# Designing a minibinder against an ACT domain-containing protein from Acuticoccus sediminis

Target sequence: MNIIRFLSQDPTDDVMKVLGCLRRMNFALHDLTVTPGGGGRFRVRLEYEPDGILSADTFVARVATFHGIESVAASVVGSEEATLVAAPACGMAATARGAARGG

Starting binder sequence: EEEEEEDEEEEDEEEEEIEIEVEEGAVTAKIRIRGNAVVTIKVSKVNGELIIKVKAKRPVKKKLLKIAQKKVYRLFSRIKSL

Predicted complex (target, then binder):
């Protein structure tokens, strides 16, 4: 069982996008909570179950690229380690790890 | 006409019933299969701020997830009109 948390300024739109992503990846929804987070932001917590074909990491990374979604944190039920996922440069940051110098 | 394409399939045993309950500052939708509420969606406003809760008694995926997603959007639109 996996958990993703994030902040959103437009939770209706962001929830629609996230649930659509779950559906396209054939993941299962177990729980969704949206509550006020202050400062015009809402805290979103989604509990889901990956299908075993696509990884939860792929889903989390995709959510982190959504415009307006902030402070993405991922965890697994029974794991204390919450992984904070920054919004990376879309599609490039993961491949640029080995090019430390050069410009 | 925005009725979507036929999205019920050979799932003849699955009859989704949708019950909507309107409360002071909240709208709740329950999706029932064979009389059992398998998904509860509640959208409410507290001090002008939105709260959404979706609870599932079983994994929600594929068709059921599409229905739940659609209901979250509709309930939110309804609560915003209040």

All structures and binding effects described here are computational predictions, not measurements.

## Design 1

The first design combines p.Glu49Gln, p.Leu50Ile, p.Val54Thr and p.Leu65Phe. On binder strand 4, Glu49 touches target Pro36, Leu50 touches Phe42, and Val54 packs against Leu32, sharing a backbone hydrogen bond. Binder Leu65, in helix 2, meets target Leu22, Arg23 and Leu29.

One would expect this variant to bind far more weakly than the starting design, which remains the current lead. No reliable pose emerges, and no single mutation can be blamed.

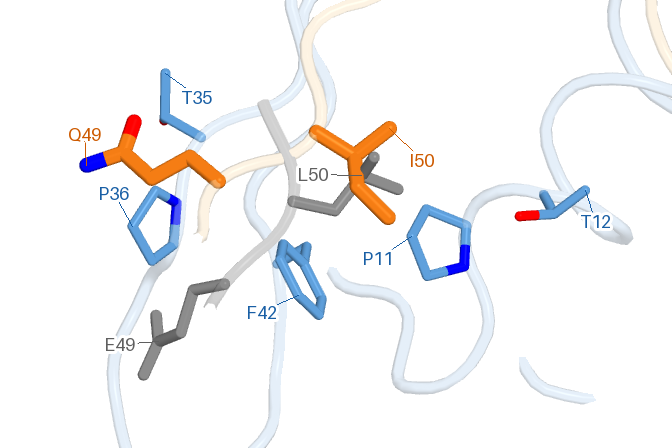
Mutations p.Leu50Ile and p.Glu49Gln near target Pro36 and Phe42, with old side chains gray, new ones orange and target residues blue. Here and below, any dashes link polar atoms that lie close in one sampled model; a bond that most other predictions lack is treated as absent in the text.

## Design 2

Here p.Glu49Gln joins p.Ala56Val, p.Lys66Met and p.Phe76Leu. Binder Ala56 rests against target His30, their backbones hydrogen-bonded, while helix residues Lys66 and Phe76 touch target Arg23 and Thr12, respectively.

Under these mutations, predicted binding is much worse, with no dependable pose. Branched valine might crowd the paired strands, but it is only one suspect.

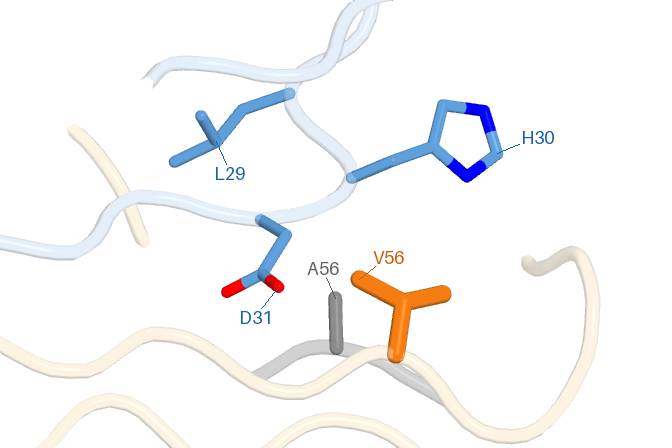
Mutation p.Ala56Val beside target Leu29, His30 and Asp31.

## Design 3

Mutation p.Ile52Leu alters a strand residue that packs against target Val34 and hydrogen-bonds to its backbone.

Relative to the current lead, it makes the modelled interaction stronger, and it is carried forward. Leu52 keeps both contacts and adds target Val15 and Leu32, although binder Lys53 loses touch with target Thr33. Branching farther from the backbone, leucine probably fits this hydrophobic patch better.

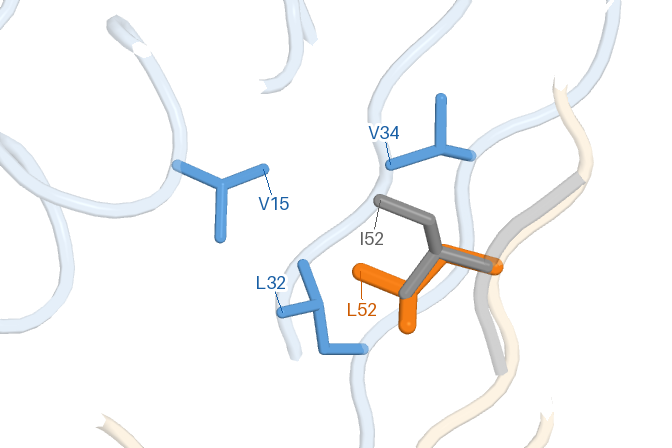
Mutation p.Ile52Leu among target Val15, Leu32 and Val34.

## Design 4

Mutation p.Lys66Glu reverses the charge of the helix residue lying against target Arg23.

This variant's predicted binding is on par with that of the current lead, which stays. Glu66 keeps the packing and adds a salt bridge to Arg23. Such pairs may gain little when water competes for both charges.

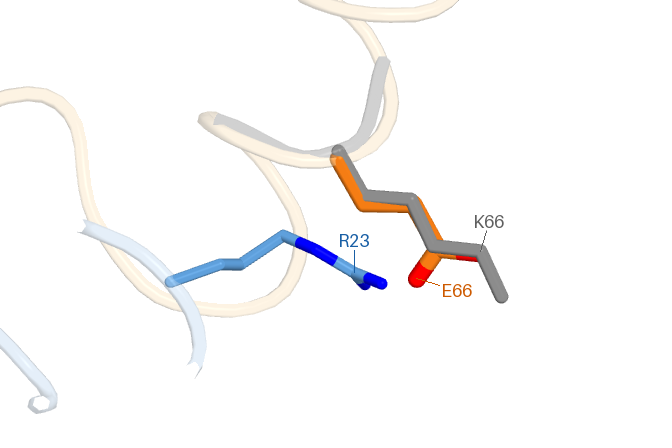
Mutation p.Lys66Glu next to target Arg23.

## Design 5

Mutation p.Leu50Met replaces a strand residue now touching target Pro11 and Phe42.

The modelled complex seems just as tightly bound, and the mutation is not kept. Flexible Met50 also reaches target Val34, but binder Leu52 loses target Val15, so the changes may cancel.

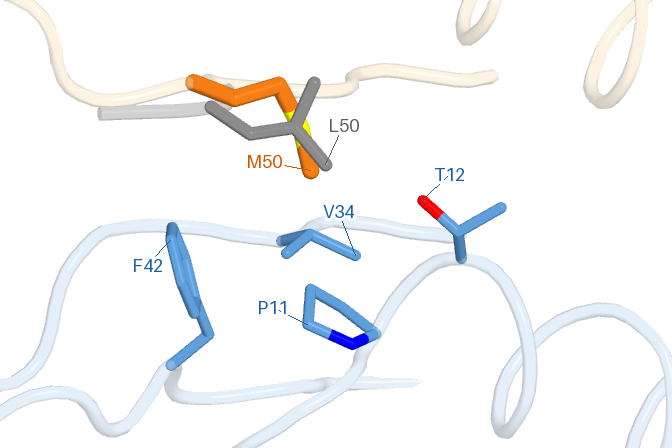
Mutation p.Leu50Met near target Pro11, Val34 and Phe42.

## Design 6

Mutation p.Leu65Tyr puts an aromatic ring where the binder's leucine meets target Leu22, Arg23 and Leu29.

Computed binding comes out far weaker than for the current lead, and no credible pose is found. Tyrosine is plausibly too bulky or polar for this largely hydrophobic spot. Crowding could also have hurt design 1, with phenylalanine here.

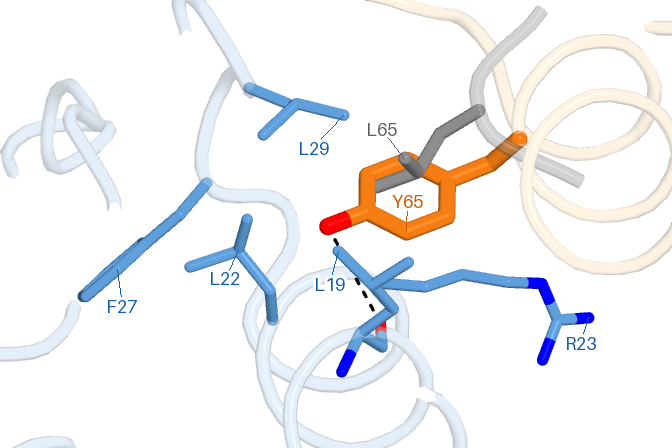
Mutation p.Leu65Tyr near target Leu22, Arg23 and Leu29.

## Design 7

This design combines p.Leu52Phe, p.Lys62Arg, p.Lys66Ala and p.Phe76Tyr. Binder Leu52 contacts target Val15, Leu32 and Val34; loop residue Lys62 grazes Arg23 and Asn26; Lys66 touches Arg23; and Phe76 now meets Thr12 and Met16.

One would expect much weaker binding than for the current lead. Phe52 retains only target Val34, Tyr76 only Thr12, and binder Leu50 loses Pro11, while positions 62 and 66 keep their partners. Poorer hydrophobic packing is a likely cause, though no mutation is isolated.

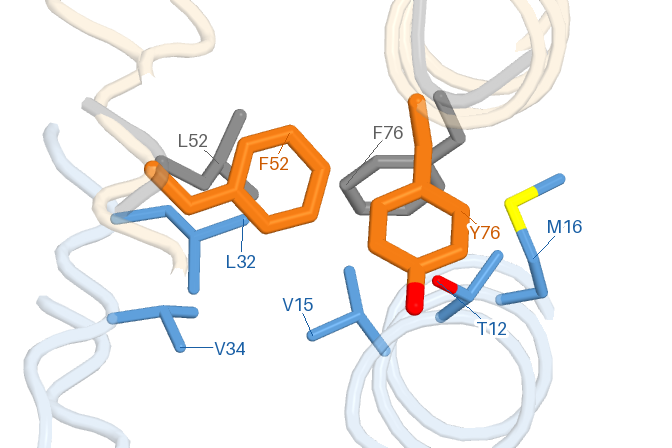
Mutations p.Leu52Phe and p.Phe76Tyr near target Thr12, Val15, Met16, Leu32 and Val34.

## Design 8

Mutations p.Lys66Arg and p.Tyr73Glu change helix residues touching target Arg23 and Met16, respectively.

Predicted binding is essentially unaffected, and neither is kept. Both contacts persist, although Arg66 holds a positive charge close to target Arg23. Neither charge at 66 nor a ring at 73 appears decisive.

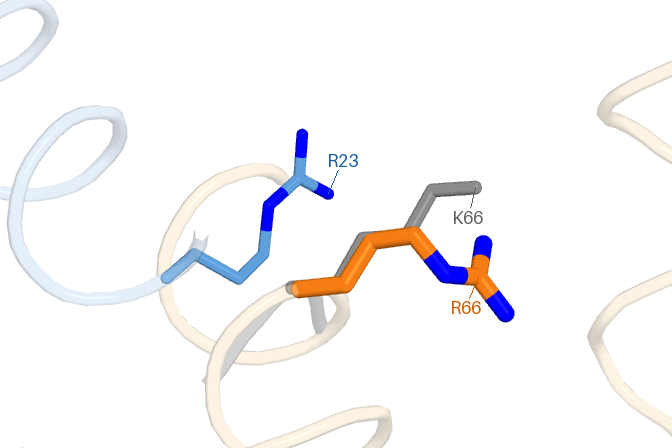
Mutation p.Lys66Arg beside target Arg23.

## Design 9

Now p.Glu49Gln, beside target Pro36, is paired with p.Leu65Tyr, facing target Leu22, Arg23 and Leu29.

Relative to the current lead, the pair makes the predicted interaction far weaker, leaving no trustworthy pose. Tyr65 did this alone, so we learn little about Gln49.

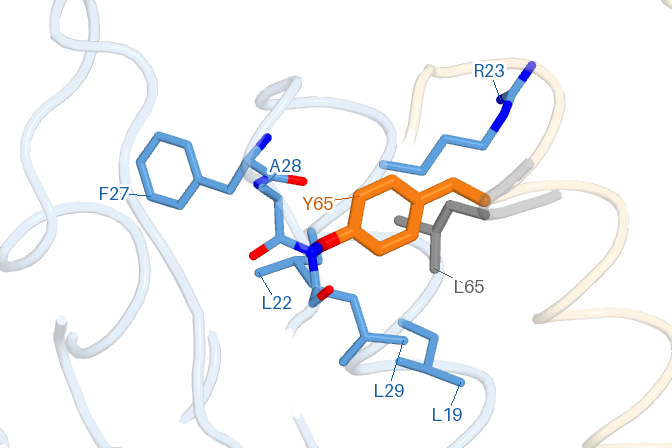
Mutation p.Leu65Tyr amid target Leu19, Leu22, Arg23 and Leu29.

## Design 10

Mutation p.Val72Ile enlarges a helix residue that packs against target Met16.

Its computed binding matches that of the current lead, so valine stays. Ile72 still touches just Met16; the extra carbon apparently fits without adding useful packing.

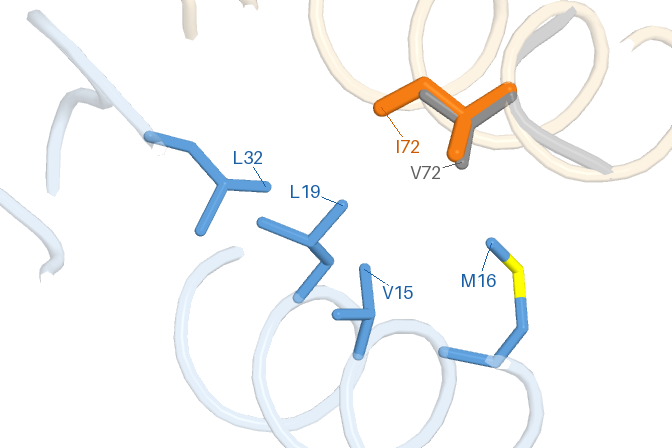
Mutation p.Val72Ile near target Val15, Met16 and Leu19.

## Design 11

Mutations p.Glu49Asp and p.Ala56Lys alter the strand residues against target Pro36 and His30, respectively.

The modelled complex seems far more loosely bound, with no convincing pose. Lysine may be too long for alanine's place, or aspartate, a poor strand former, may unsettle the pairing.

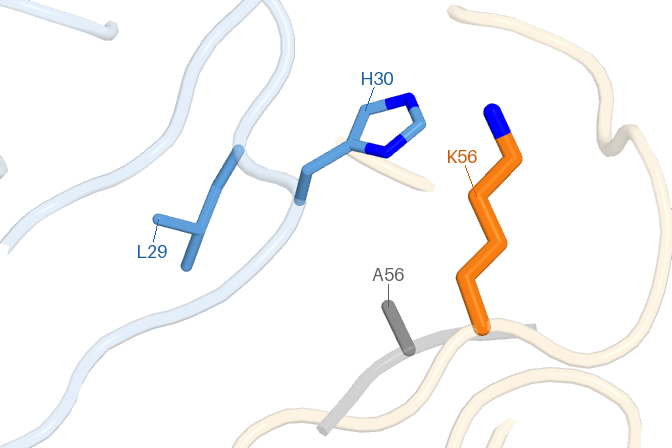
Mutation p.Ala56Lys beside target Leu29 and His30.

## Design 12

Here p.Leu50Met, facing target Pro11 and Phe42, accompanies the loop mutations p.Arg58Met, p.Pro59Lys and p.Lys62Met. Binder Pro59 packs against target His30, while Arg58 brushes Leu29 and Lys62 brushes Arg23 and Asn26.

Predicted binding comes out much weaker than for the current lead, without a reliable pose. Met50 was tolerated alone, so suspicion falls on the loop, which rigid proline may help shape.

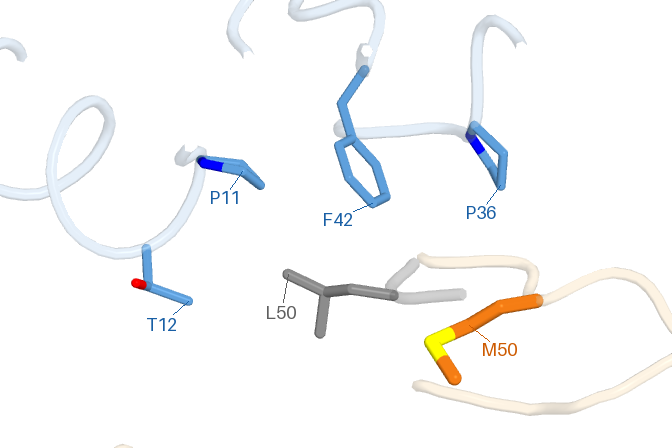
Mutation p.Leu50Met, laid onto the earlier pose, near target Pro11 and Phe42.

## Design 13

This design carries p.Glu49His, p.Leu52Met, p.Leu65Phe and p.Gln69Tyr. The first three face target Pro36, the patch around Val34 and the patch around Leu29, respectively. In the binder helix, Gln69 packs against target Met16 and Leu19 and hydrogen-bonds to Arg23 and the Met16 backbone.

One would expect far weaker binding, and no dependable pose appears. Tyrosine is unlikely to reproduce glutamine's hydrogen bonds, but the ring at 65 or the other mutations could equally be responsible.

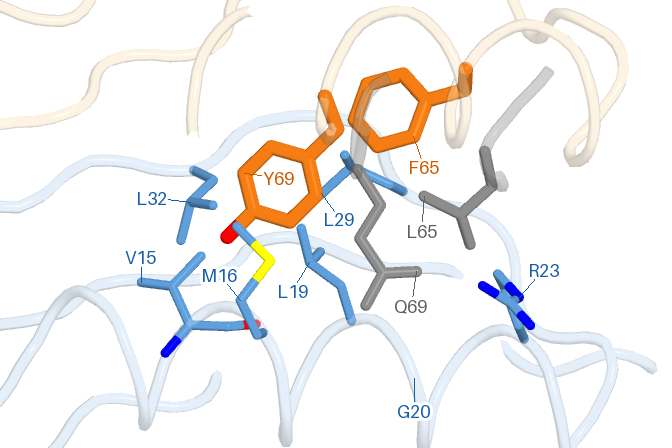
Mutations p.Gln69Tyr and p.Leu65Phe, laid onto the earlier pose, near target Met16, Leu19, Arg23 and Leu29.

## Design 14

Mutation p.Glu16Met changes a strand 1 residue with no steady target contact. Alongside it, p.Val60Leu changes a loop residue that packs against target Leu29 and hydrogen-bonds to its backbone.

Under this pair, predicted binding is better, and both enter the current lead. Leu60 keeps the same contacts, and the binder's new methionine makes no lasting ones, so contacts do not explain the gain.

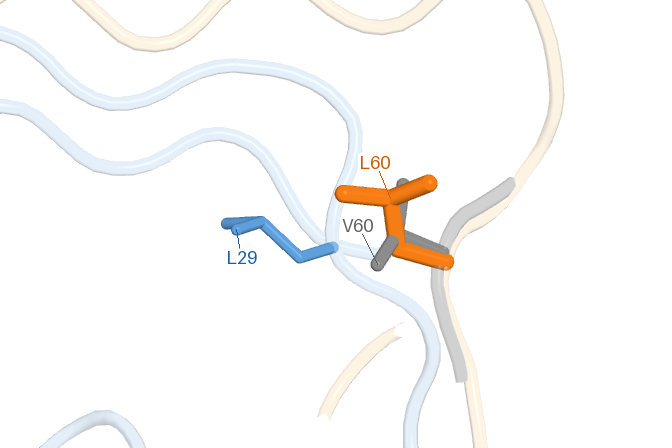
Mutation p.Val60Leu against target Leu29.

## Design 15

Mutations p.Leu60Gln and p.Lys66Val replace the residues against target Leu29 and Arg23, respectively.

Relative to the current lead, they make the modelled interaction much weaker. Gln60 keeps the backbone bond but loses the packing, while Val66 still touches Arg23. Binder Gln69 gains contact with target Met16 but loses its hydrogen bond to Arg23, and binder Phe76 loses that methionine. Polar glutamine probably suits Leu29 poorly, though valine, unfavorable in helices, may contribute.

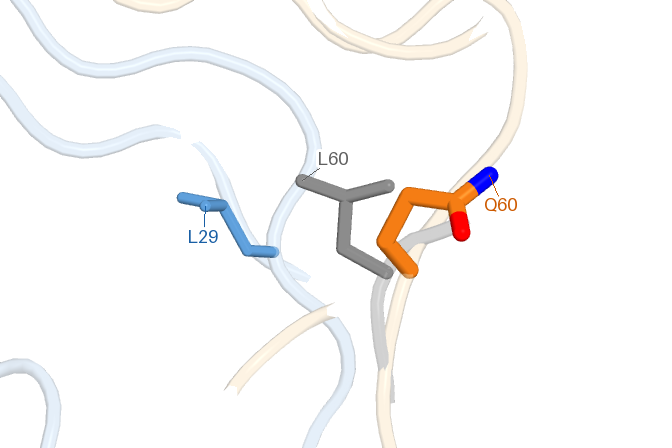
Mutation p.Leu60Gln beside target Leu29.

## Design 16

Mutation p.Ile51Leu changes a strand residue touching target Pro36, while p.Leu60Val restores valine against target Leu29.

This variant's predicted binding is level with that of the current lead, which is retained. Both positions keep their contacts. Either aliphatic residue seems adequate at 60, cautioning against crediting Leu60 alone for design 14.

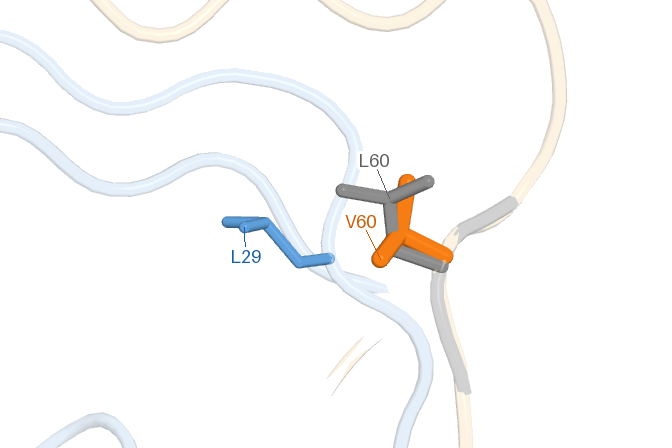
Mutation p.Leu60Val against target Leu29.

## Design 17

Mutation p.Glu10Ala removes a charge from a binder loop position with no steady target contact.

The modelled complex seems just as tightly bound, and glutamate stays. Ala10 makes no lasting contact either, which probably explains the indifference.

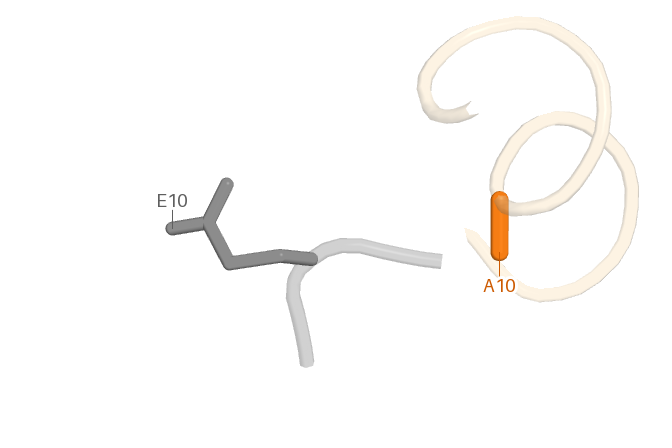
Mutation p.Glu10Ala, with the old binder laid onto the new pose and no target residue close enough to draw.

## Design 18

This design combines p.Glu2Arg, p.Lys62Arg, p.Lys66Glu and p.Phe76Met. Binder Glu2, in a loop, has no steady target contact; Lys62 grazes target Asn26; Lys66 sits against like-charged Arg23; and Phe76 touches Thr12, Val15 and Met16.

Computed binding comes out stronger than for the current lead, and all four are kept. Arg2 remains without a steady partner, Arg62 brushes target Arg23 and Asn26, Glu66 forms a salt bridge with Arg23, and Met76 touches Pro11 and Thr12. Binder Gln69 gains target Met16 and Tyr73 gains Thr12, while Leu52 loses Val15. The helix may settle more favorably, but credit cannot be assigned, and Glu66 alone made little difference earlier.

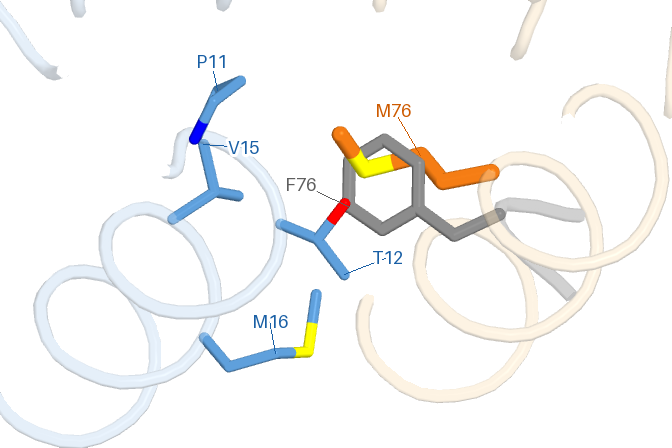
Mutation p.Phe76Met near target Pro11, Thr12, Val15 and Met16.

## What the predictions favor

Design 18 is the best overall, predicted to bind far better than the start. It carries p.Glu2Arg, p.Glu16Met, p.Ile52Leu, p.Val60Leu, p.Lys62Arg, p.Lys66Glu and p.Phe76Met.

Final binder sequence: EREEEEDEEEEDEEEMEIEIEVEEGAVTAKIRIRGNAVVTIKVSKVNGELILKVKAKRPLKRKLLEIAQKKVYRLMSRIKSL

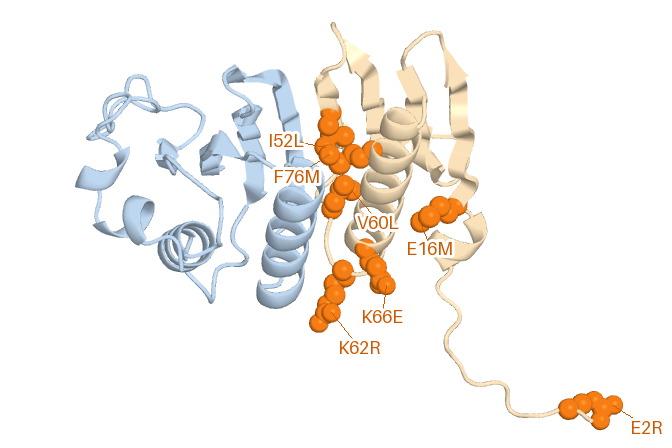
The final complex, with the target pale blue, the binder pale orange and side chains that differ from the start as orange spheres.

The predictions favor a binder that pairs with the target's strand, through backbone hydrogen bonds from binder positions 52, 54, 56 and 60 to target Val34, Leu32, His30 and Leu29. Aliphatic side chains suit this edge: leucine at 52, leucine or methionine at 50, and leucine or valine at 60. Binder Lys55 adds a salt bridge to target Asp31.

The binder helix covers the target's helical face, with Leu65 against target Arg23 and Leu29, Gln69 supplying hydrogen bonds, and Val72 and Tyr73 against target Met16. Positions 66, 72 and 73 tolerate some variety. Glu66 and Met76 belong to the best combination, without demonstrated individual benefit.

The clearest thing to avoid is tyrosine at 65. Phenylalanine at 52 or 65, glutamine at 60, larger residues at 56, and replacing Glu49, Val54, Pro59 or Gln69 also accompany much weaker predicted binding, but only in combinations, so they call for caution rather than firm rules.